# Refining a nanobody against a DUF5678 domain protein, one mutant at a time

What is the target? It is a DUF5678 domain-containing protein from Planctomycetota, and the sequence used may be one domain of it.

Target sequence: MDPQAYRENRAKFPLRELAKYQGQWVAFSLDGARIIASSEDLGTLDKLIVERGENPEQVALERIDLDDVCLGGAELR

What is the binder at the outset? It is a nanobody of 115 residues, numbered here simply by position along the chain.

Starting nanobody: QVQLQESGGGLVQAGGSLRLSCAVSGITFSDYWFYWYRQAPGKQRELVAIIRSTGNTIYADSAKGRFTISRDNTKNTVYLQMDNLKPEDTAVYYCNAWKLKDNYWGQGTQVTVSS

Here is the predicted structure of the unmutated complex.
């Protein structure tokens, strides 16, 4: 995994897109550019990654917790 | 006939330890990934730990630093070593064997942690 490429691509996801995953674990591709799967449960996520033809040992896992950012109250679309 | 038989549960005082075992037959054990889940009364079943066929492990936050999952491919057995047990660990613990499209569950073993 290239940590710099991951950070650059991962940062391209807008907060409004990530808000859809609040409270979930998300599996990103190792380059940070794609969301592979998500679930509230790590065990379910592990299985979903394989069912989608990916290797769960070759993903980056993040729990999406945006509570420190006021998504609905300060930023309107 | 796939069988997952959990054992090693029981009553233990807070701060104590237990080792759960999951004896497995009827599958090619080394090909499967194994999960420990637990379910307390009135709560959703939650993941505790994962051990993949490679031996790679993942722990839920509630288990990190206290619980250790392991597997013994020669005995076809998965273990969960639980240390520094707390009353909130009280639950039925389930062994789950998974390999793409094959998903098997044990009947569970009760763990009760008294204060």

How does it sit? In the model it leans on a helical stretch of the target, from Leu42 to Glu51, and on nearby loops that include Asp41, Pro56 and Glu57. From CDR1, the binder's Trp33 rests against Asp46, Val50 and Pro56, while Tyr35 lies against Gly43 and Lys47 and hydrogen-bonds to Asp46. From CDR2, Ile50 meets Asp46, and Arg52 forms a salt bridge with Asp46 and covers Pro56. From CDR3, Asn96 hydrogen-bonds to Lys47, Trp98 spans Lys47, Val50 and Glu51, and Leu100 touches Val50 and Glu51. Two framework residues help: Tyr37 hydrogen-bonds to Asp41, and Leu47 sits on Leu42 and Gly43.

How are the effects known? Each comes from comparing a structure prediction model's scores for the interface, so poses and outcomes alike are computed, not measured. Each mutant is judged against the incumbent, the best design so far.

## 1. Tyr35Asp/Thr54Leu

Categorise Tyr35Asp/Thr54Leu, one mutation in CDR1 and one in CDR2: affinity-enhancing, affinity-reducing, or affinity-neutral?

Affinity-reducing, by prediction, and plainly so; the starting design stays the incumbent. Tyr35 lies on the target's Gly43 and Lys47 and hydrogen-bonds to Asp46, while Thr54 only grazes Glu57. With both mutations the model cannot settle on a reliable pose, so the new contacts are unknown. A likely factor is charge: Asp35 would place a negative group near the target's negative Asp46.

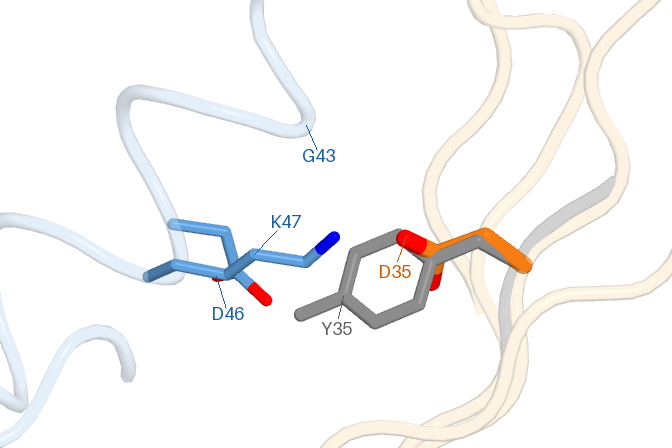
Close-up of Tyr35Asp laid onto the earlier design's pose, with the old side chain in gray, the new one in orange and the target's Gly43, Asp46 and Lys47 in blue. Each close-up shows one of several predicted models, with close polar atoms joined by dashes; the text goes by what most predictions agree on, which may be fewer bonds.

## 2. Ile58Arg/Leu100Val

True or false: Ile58Arg/Leu100Val, in CDR2 and CDR3, strengthens binding to the target?

True, predicted binding improves, and this mutant becomes the incumbent. Ile58 has no lasting contact with the target, whereas Arg58 lies against Leu42 and Leu61. At the other site, Leu100 rests on Val50 and Glu51, and the smaller Val100 keeps only a light touch on Val50. The new contact is at 58, perhaps because arginine is longer and reaches further, but the two mutations arrive together and the credit cannot be divided.

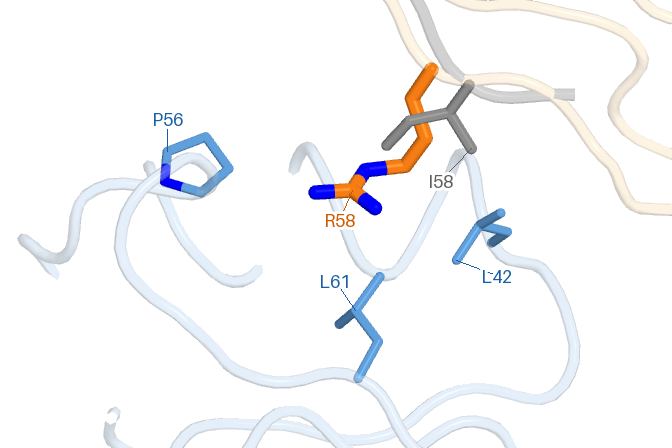
Close-up of Ile58Arg, with the target's Leu42, Pro56 and Leu61.

## 3. Asp31Asn/Lys99Thr

What's the binding outcome of Asp31Asn/Lys99Thr, which removes one charge from CDR1 and one from CDR3?

No meaningful shift is predicted, and the incumbent stays. Neither Asp31 nor Lys99 holds a steady contact with the target, and neither do Asn31 and Thr99. Side chains that do not engage the target probably have little direct say in binding, which fits the flat result.

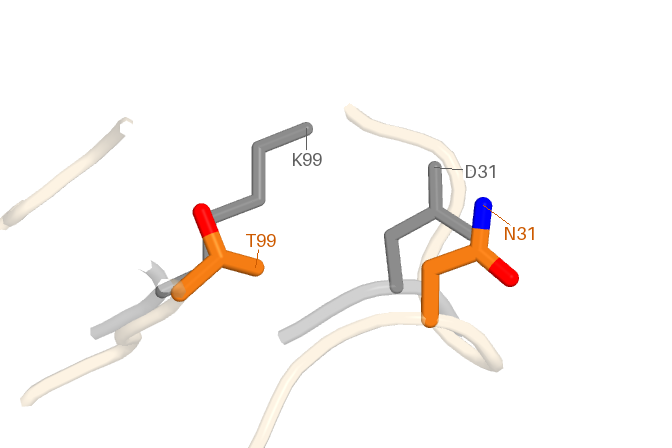
Close-up of Asp31Asn and Lys99Thr, with no target residue close enough to be drawn.

## 4. Asn56Lys/Asn103Pro

Before I put Asn56Lys/Asn103Pro on the order sheet, tell me: does it hurt binding to the target?

Yes, predicted binding suffers badly, and the incumbent stays. In CDR2, Asn56 lies against the target's Glu57; in CDR3, Asn103 just brushes Lys47. The mutant gives no dependable pose to read. Charge alone does not explain the result, since a positive Lys56 ought to suit the negative Glu57. Which mutation does the damage remains open.

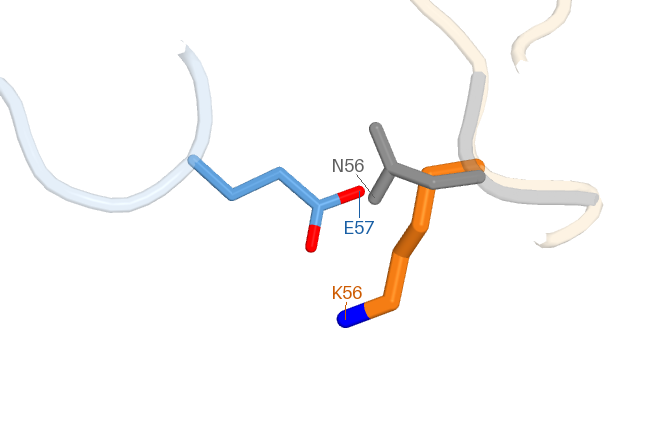
Close-up of Asn56Lys, with the target's Glu57.

## 5. Trp33Asn/Lys99Thr

Estimate whether Trp33Asn/Lys99Thr, in CDR1 and CDR3, improves, impairs, or maintains binding.

It likely improves binding, with a large predicted gain, and it becomes the incumbent. That may surprise, because Trp33 covers Asp46, Val50 and Pro56 while Asn33 holds no steady contact at all. Thr99, like Lys99, has none either. The gains appear among the neighbours: Arg52 now also reaches Glu57, and Val100 settles against Val50 and Glu51. Tyr37 gives up its packing against Asp41. Perhaps the smaller Asn33 leaves room for these neighbours to fit more closely. Lys99Thr was also part of the neutral mutant before this one's predecessor, which hints that Trp33Asn matters more, without proving it.

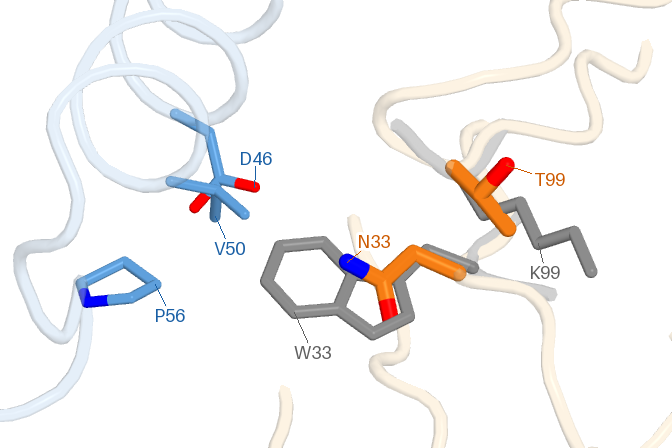
Close-up of Trp33Asn and Lys99Thr, with the target's Asp46, Val50 and Pro56.

## 6. Asn56Asp/Trp98Leu

Categorise Asn56Asp/Trp98Leu, in CDR2 and CDR3: affinity-enhancing, affinity-reducing, or affinity-neutral?

Affinity-reducing, with a large predicted loss, so the incumbent stays. Asn56 lies against Glu57, and Trp98 stretches over Lys47, Val50 and Glu51. The model offers no trustworthy placement for the mutant. Leucine is smaller than tryptophan and has no aromatic ring, so it probably covers less of that surface; Asp56 would also face Glu57 with a like charge. The two effects cannot be separated here.

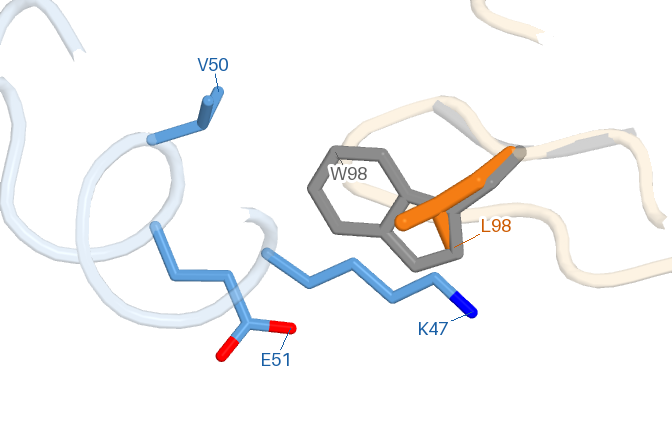
Close-up of Trp98Leu laid onto the earlier design's pose, with the target's Lys47, Val50 and Glu51.

## 7. Arg52His/Arg58Ser

True or false: Arg52His/Arg58Ser, both in CDR2, strengthens binding to the target?

False; predicted binding gets much weaker, and the incumbent stays. Arg52 forms a salt bridge with Asp46 and lies along Pro56 and Glu57. Arg58 now hydrogen-bonds to the backbone of Pro56 and rests on Leu61. Once both are replaced, the predicted pose is too uncertain to interpret. A plausible reason is that histidine, shorter and usually only partly charged, is a poor stand-in for Arg52 opposite Asp46.

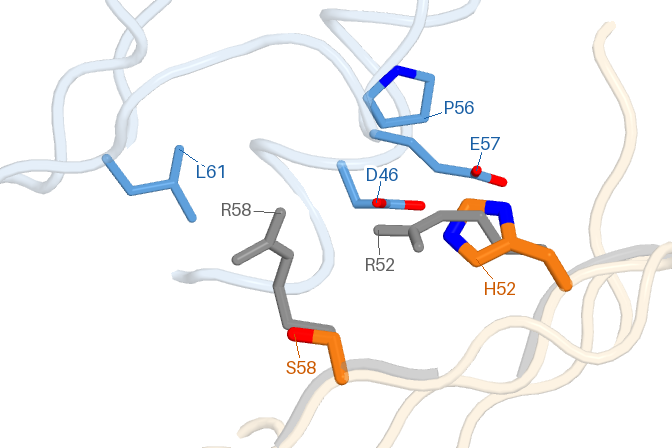
Close-up of Arg52His and Arg58Ser laid onto the earlier design's pose, with the target's Asp46, Pro56, Glu57 and Leu61.

## 8. Ile50Ala/Arg58Lys

What's the binding outcome of Ile50Ala/Arg58Lys, two CDR2 mutations?

A large reduction is predicted, and the incumbent stays. Here the pose can be read. Ile50 touches Asp46, but Ala50 has no steady contact. Arg58's hydrogen bond to the Pro56 backbone disappears, and Lys58 merely skims Leu61. Nearby, Arg52 loses its contact with Glu57, although Asn56 gains a hydrogen bond to that same residue. Alanine's small size probably accounts for the contact lost at 50; how much each mutation costs is unclear.

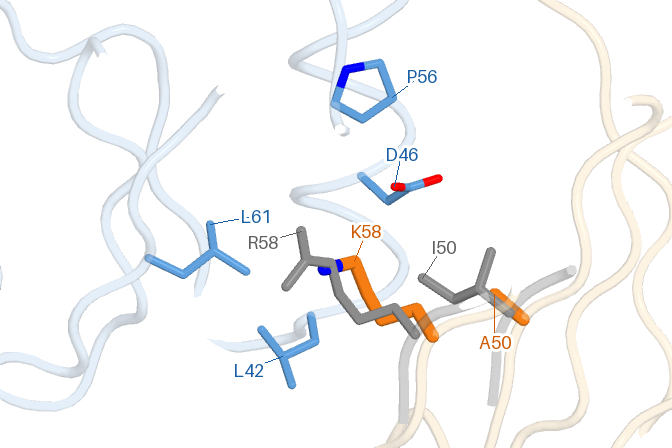
Close-up of Arg58Lys and Ile50Ala, with the target's Leu42, Asp46, Pro56 and Leu61.

## 9. Tyr35Phe/Arg58Glu

Before I put Tyr35Phe/Arg58Glu on the order sheet, tell me: does it hurt binding to the target?

Yes, the model expects a severe loss, and the incumbent stays. In CDR1, Tyr35 lies against Gly43, Asp46 and Lys47 and hydrogen-bonds to Asp46; in CDR2, Arg58 bonds to the Pro56 backbone and covers Leu61. No clear pose emerges for the mutant. Phe35 keeps the aromatic ring but lacks the hydroxyl, so its side chain cannot hydrogen-bond to Asp46, which may be part of the cost. Arg58Glu also reverses a charge, so the blame stays shared.

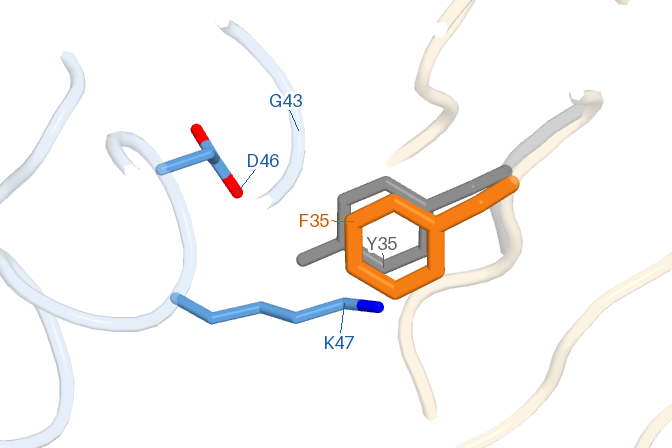
Close-up of Tyr35Phe laid onto the earlier design's pose, with the target's Gly43, Asp46 and Lys47.

## 10. Arg52Met/Arg58Tyr

Estimate whether Arg52Met/Arg58Tyr, again in CDR2, improves, impairs, or maintains binding.

It likely impairs binding, and heavily; the incumbent stays. The contacts at stake are Arg52's salt bridge with Asp46, its cover over Pro56 and Glu57, and Arg58's hold on the Pro56 backbone and Leu61. What replaces them is unknown, because the modelled pose is unreliable. Methionine carries no charge and cannot form a salt bridge with Asp46, a likely contributor to the loss.

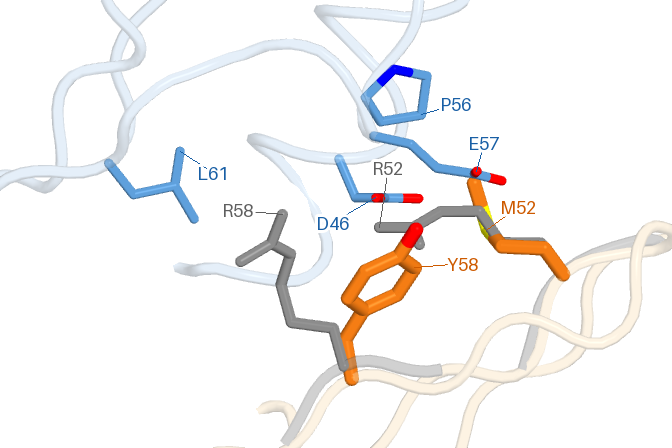
Close-up of Arg58Tyr and Arg52Met laid onto the earlier design's pose, with the target's Asp46, Pro56, Glu57 and Leu61.

## 11. Arg52Phe/Asn56Lys

Categorise Arg52Phe/Asn56Lys, both in CDR2: affinity-enhancing, affinity-reducing, or affinity-neutral?

Affinity-reducing, by a wide predicted margin, and the incumbent stays. Arg52 pairs with Asp46 and lies on Pro56 and Glu57, where Asn56 also makes contact. The mutant's own contacts cannot be read with any confidence. Phe52 is bulky enough to cover surface but has no charge to offer Asp46. Lys56 adds a positive charge near Glu57, and that evidently does not make up for the change at 52.

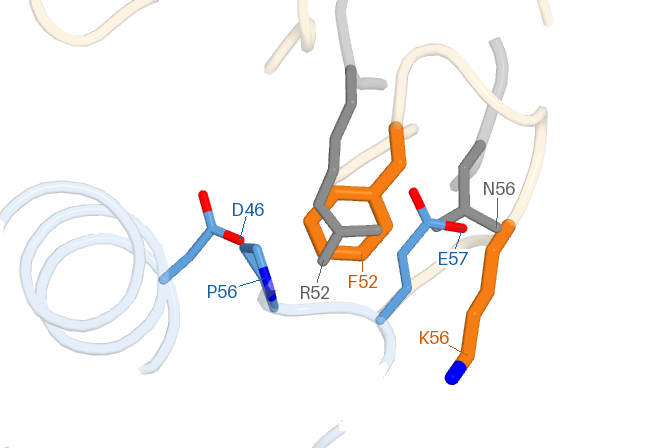
Close-up of Arg52Phe and Asn56Lys, with the target's Asp46, Pro56 and Glu57.

## 12. Asp102Ala/Asn103Asp

True or false: Asp102Ala/Asn103Asp, neighbours in CDR3, strengthens binding to the target?

False; predicted binding is essentially unchanged, and the incumbent stays. Asp102 has no steady contact with the target, and neither does Ala102. Asn103 grazes Lys47, and Asp103 does the same. The pair removes one negative charge and adds another next door, so the loop's net charge is preserved, which may help explain the quiet result.

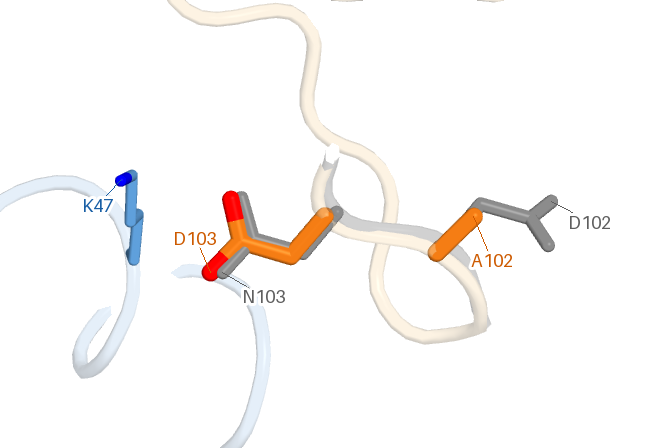
Close-up of Asn103Asp and Asp102Ala, with the target's Lys47.

## 13. Asn56Arg/Trp98Glu

What's the binding outcome of Asn56Arg/Trp98Glu, in CDR2 and CDR3?

A steep reduction is predicted, and the incumbent stays. Asn56 sits against Glu57, and Trp98 covers Lys47, Val50 and Glu51. The model finds no firm arrangement for the mutant. Glutamate gives up the broad aromatic surface that meets Val50 and brings a negative charge towards Glu51, so it is probably a poor match, even with Lys47 close by.

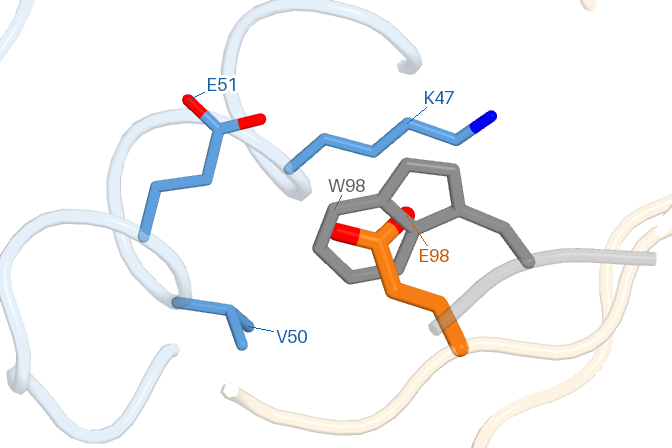
Close-up of Trp98Glu, with the target's Lys47, Val50 and Glu51.

## 14. Tyr35His/Asn56Tyr

Before I put Tyr35His/Asn56Tyr on the order sheet, tell me: does it hurt binding to the target?

Yes, predicted binding drops sharply, and the incumbent stays. Yet His35 keeps Tyr35's contacts with Gly43, Asp46 and Lys47, including the hydrogen bond to Asp46, and Tyr56 still lies against Glu57. The changes are around them: Arg52 leaves Glu57, Arg58 loses its bond to the Pro56 backbone, and Trp98 trades Glu51 for Asp46, while Tyr37 gains packing on Asp41. These shifts suggest a disturbed fit, but they do not fully explain so large a loss.

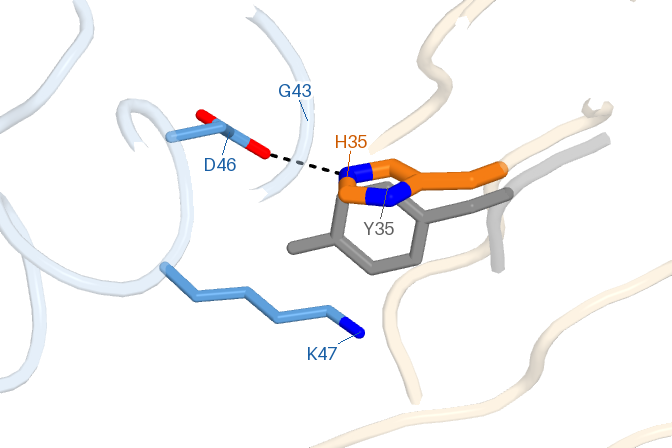
Close-up of Tyr35His, with the target's Gly43, Asp46 and Lys47.

## 15. Thr54Arg/Asn96Tyr

Estimate whether Thr54Arg/Asn96Tyr, in CDR2 and CDR3, improves, impairs, or maintains binding.

It likely impairs binding, with a large predicted loss, and the incumbent stays. Thr54 hydrogen-bonds to Glu57, but Arg54 finds no steady contact despite its opposite charge. Tyr96 keeps Asn96's hydrogen bond to Lys47 and adds packing against it. Elsewhere Tyr35 loses its packing on Asp46, Arg52 its contact with Glu57, and Val100 its contact with Val50. The larger side chains may crowd their neighbours.

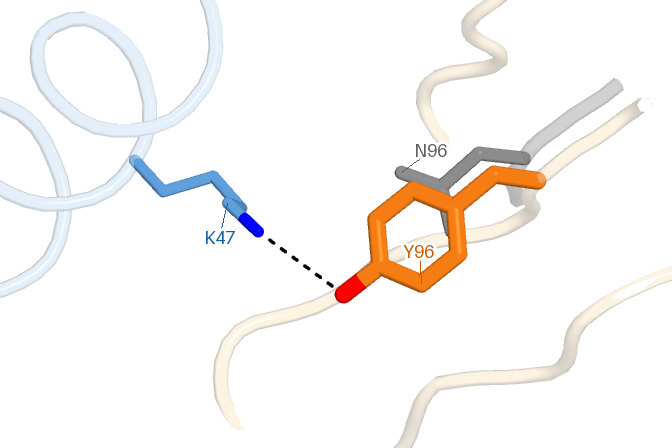
Close-up of Asn96Tyr, with the target's Lys47.

## 16. Tyr35Arg/Val100Leu

Categorise Tyr35Arg/Val100Leu, in CDR1 and CDR3: affinity-enhancing, affinity-reducing, or affinity-neutral?

Affinity-reducing, and strongly so in the prediction; the incumbent stays. Tyr35 meets Gly43, Asp46 and Lys47, and Val100 rests on Val50 and Glu51. The mutant's pose is too doubtful to show what takes over. Arg35 could attract Asp46, but it would also bring a positive charge near Lys47 and lose the aromatic ring, which may be why it does not suit this spot.

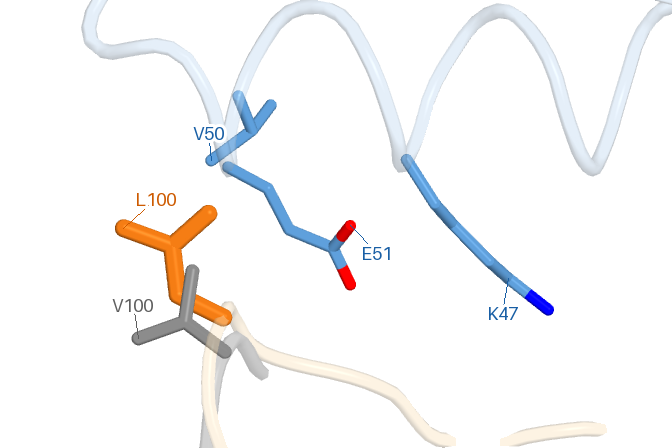
Close-up of Val100Leu laid onto the earlier design's pose, with the target's Lys47, Val50 and Glu51.

## 17. Arg58Ile/Val100Leu

True or false: Arg58Ile/Val100Leu, which restores the original residues at both positions, strengthens binding to the target?

False; predicted binding is about the same, and the incumbent stays. Ile58 gives up the hydrogen bond to the Pro56 backbone and the contact with Leu61, but now lies on Leu42. Leu100 touches Val50 and Glu51 just as Val100 does, and Thr54 gains packing on Glu57. The same exchange in the other direction helped while Trp33 was present, so its value seems to depend on the surroundings. Leu100 being tolerated here also casts more suspicion on Tyr35Arg in the previous mutant.

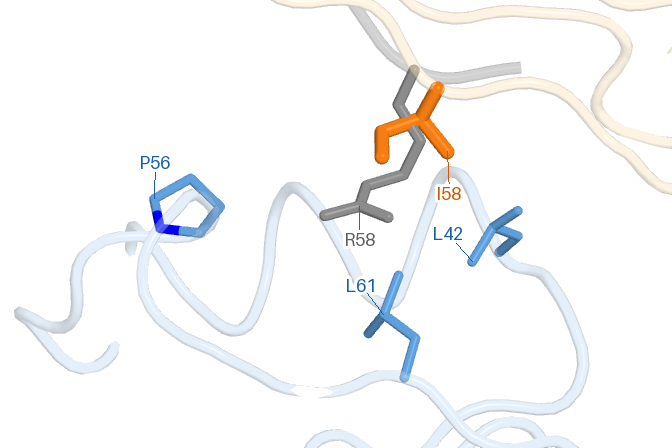
Close-up of Arg58Ile, with the target's Leu42, Pro56 and Leu61.

## 18. Thr54His/Asn56Arg

What's the binding outcome of Thr54His/Asn56Arg, both in CDR2?

A reduction is predicted, plain rather than drastic, and the incumbent stays. On paper the contacts look richer: His54 keeps Thr54's hydrogen bond to Glu57, Arg56 adds a salt bridge to Asn56's packing on that residue, and Arg52 gains a salt bridge with it too. The contacts therefore do not explain the loss. Piling positive charge around one glutamate is evidently no guarantee of a better score.

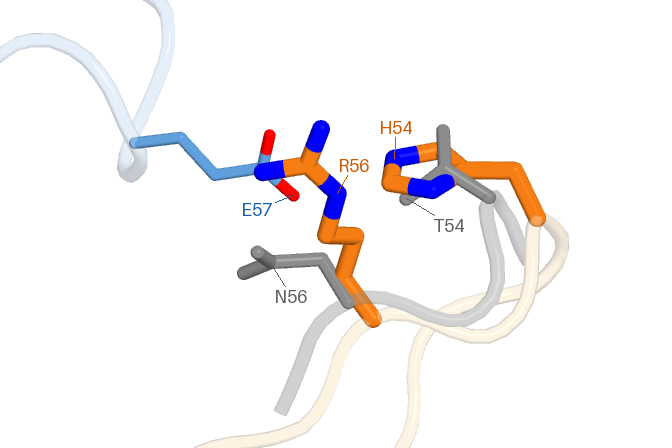
Close-up of Asn56Arg and Thr54His, with the target's Glu57.

## 19. Thr54His/Trp98Glu

Before I put Thr54His/Trp98Glu on the order sheet, tell me: does it hurt binding to the target?

Yes, a large loss is predicted, and the incumbent stays. Thr54 hydrogen-bonds to Glu57, and Trp98 spans Lys47, Val50 and Glu51. Again the mutant yields no pose worth reading. Thr54His costs less in the previous mutant, where it is paired with Asn56Arg, so Trp98Glu is the likelier culprit here: it swaps a large aromatic surface for a negative charge near Glu51.

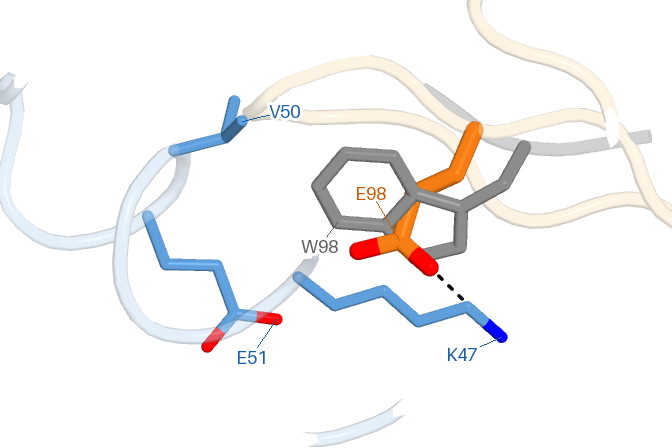
Close-up of Trp98Glu, with the target's Lys47, Val50 and Glu51.

## Which design ends up best?

The final incumbent carries Trp33Asn, Ile58Arg, Lys99Thr and Leu100Val. It is predicted to bind far better than the starting design, though its modelled interface earns only moderate confidence.

Final nanobody: QVQLQESGGGLVQAGGSLRLSCAVSGITFSDYNFYWYRQAPGKQRELVAIIRSTGNTRYADSAKGRFTISRDNTKNTVYLQMDNLKPEDTAVYYCNAWTVKDNYWGQGTQVTVSS

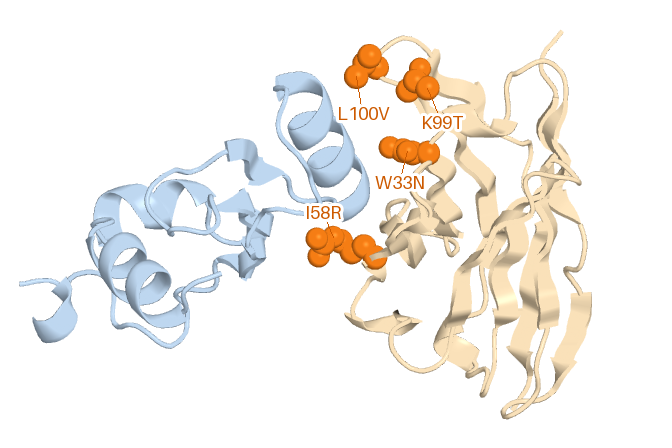
The whole final complex, with the target in pale blue, the binder in pale orange and the side chains that differ from the start as orange spheres.

## What does this target want from a binder?

The predictions favor a binder that fits closely around the helix residues Asp46, Lys47, Val50 and Glu51 and reaches the loop at Pro56 and Glu57.

Which positions should be kept? Tyr35 comes first: Asp, Phe, His and Arg all appear only in losing mutants, so an aromatic ring or a hydrogen bond to Asp46 alone does not seem to be enough. Arg52 is next, with a positive charge for Asp46; His, Met and Phe there all accompany large losses. Trp98 offers a broad aromatic surface to Lys47, Val50 and Glu51, and neither Leu nor Glu replaces it well. Every one of these mutations had a partner, so the evidence is consistent rather than clean.

What about Glu57? Small polar residues, Thr54 and Asn56, serve best so far. Every replacement tried at either position sits in a losing mutant, including those that add positive charge. Ile50 and Asn96 also look worth keeping, but each was tested only once and in company.

Where is there freedom? Position 33 seems to prefer a small polar Asn to a large Trp, probably by letting its neighbours settle. Position 58 accepts Arg or Ile and position 100 accepts Val or Leu, at least when the two are exchanged together in the final background. Positions 31, 99 and 102, which do not touch the target, tolerate the changes tried; position 103 accepts Asp, while Pro there appears only in a losing pair.

What should be avoided? Negative charge facing Asp46, Glu51 or Glu57, loss of the charge at 52, and loss of the large ring at 98. It is also unwise to judge a mutation by counting its own contacts: the largest predicted gain came with a side chain that let go of the target, and one mutant with extra salt bridges still lost ground.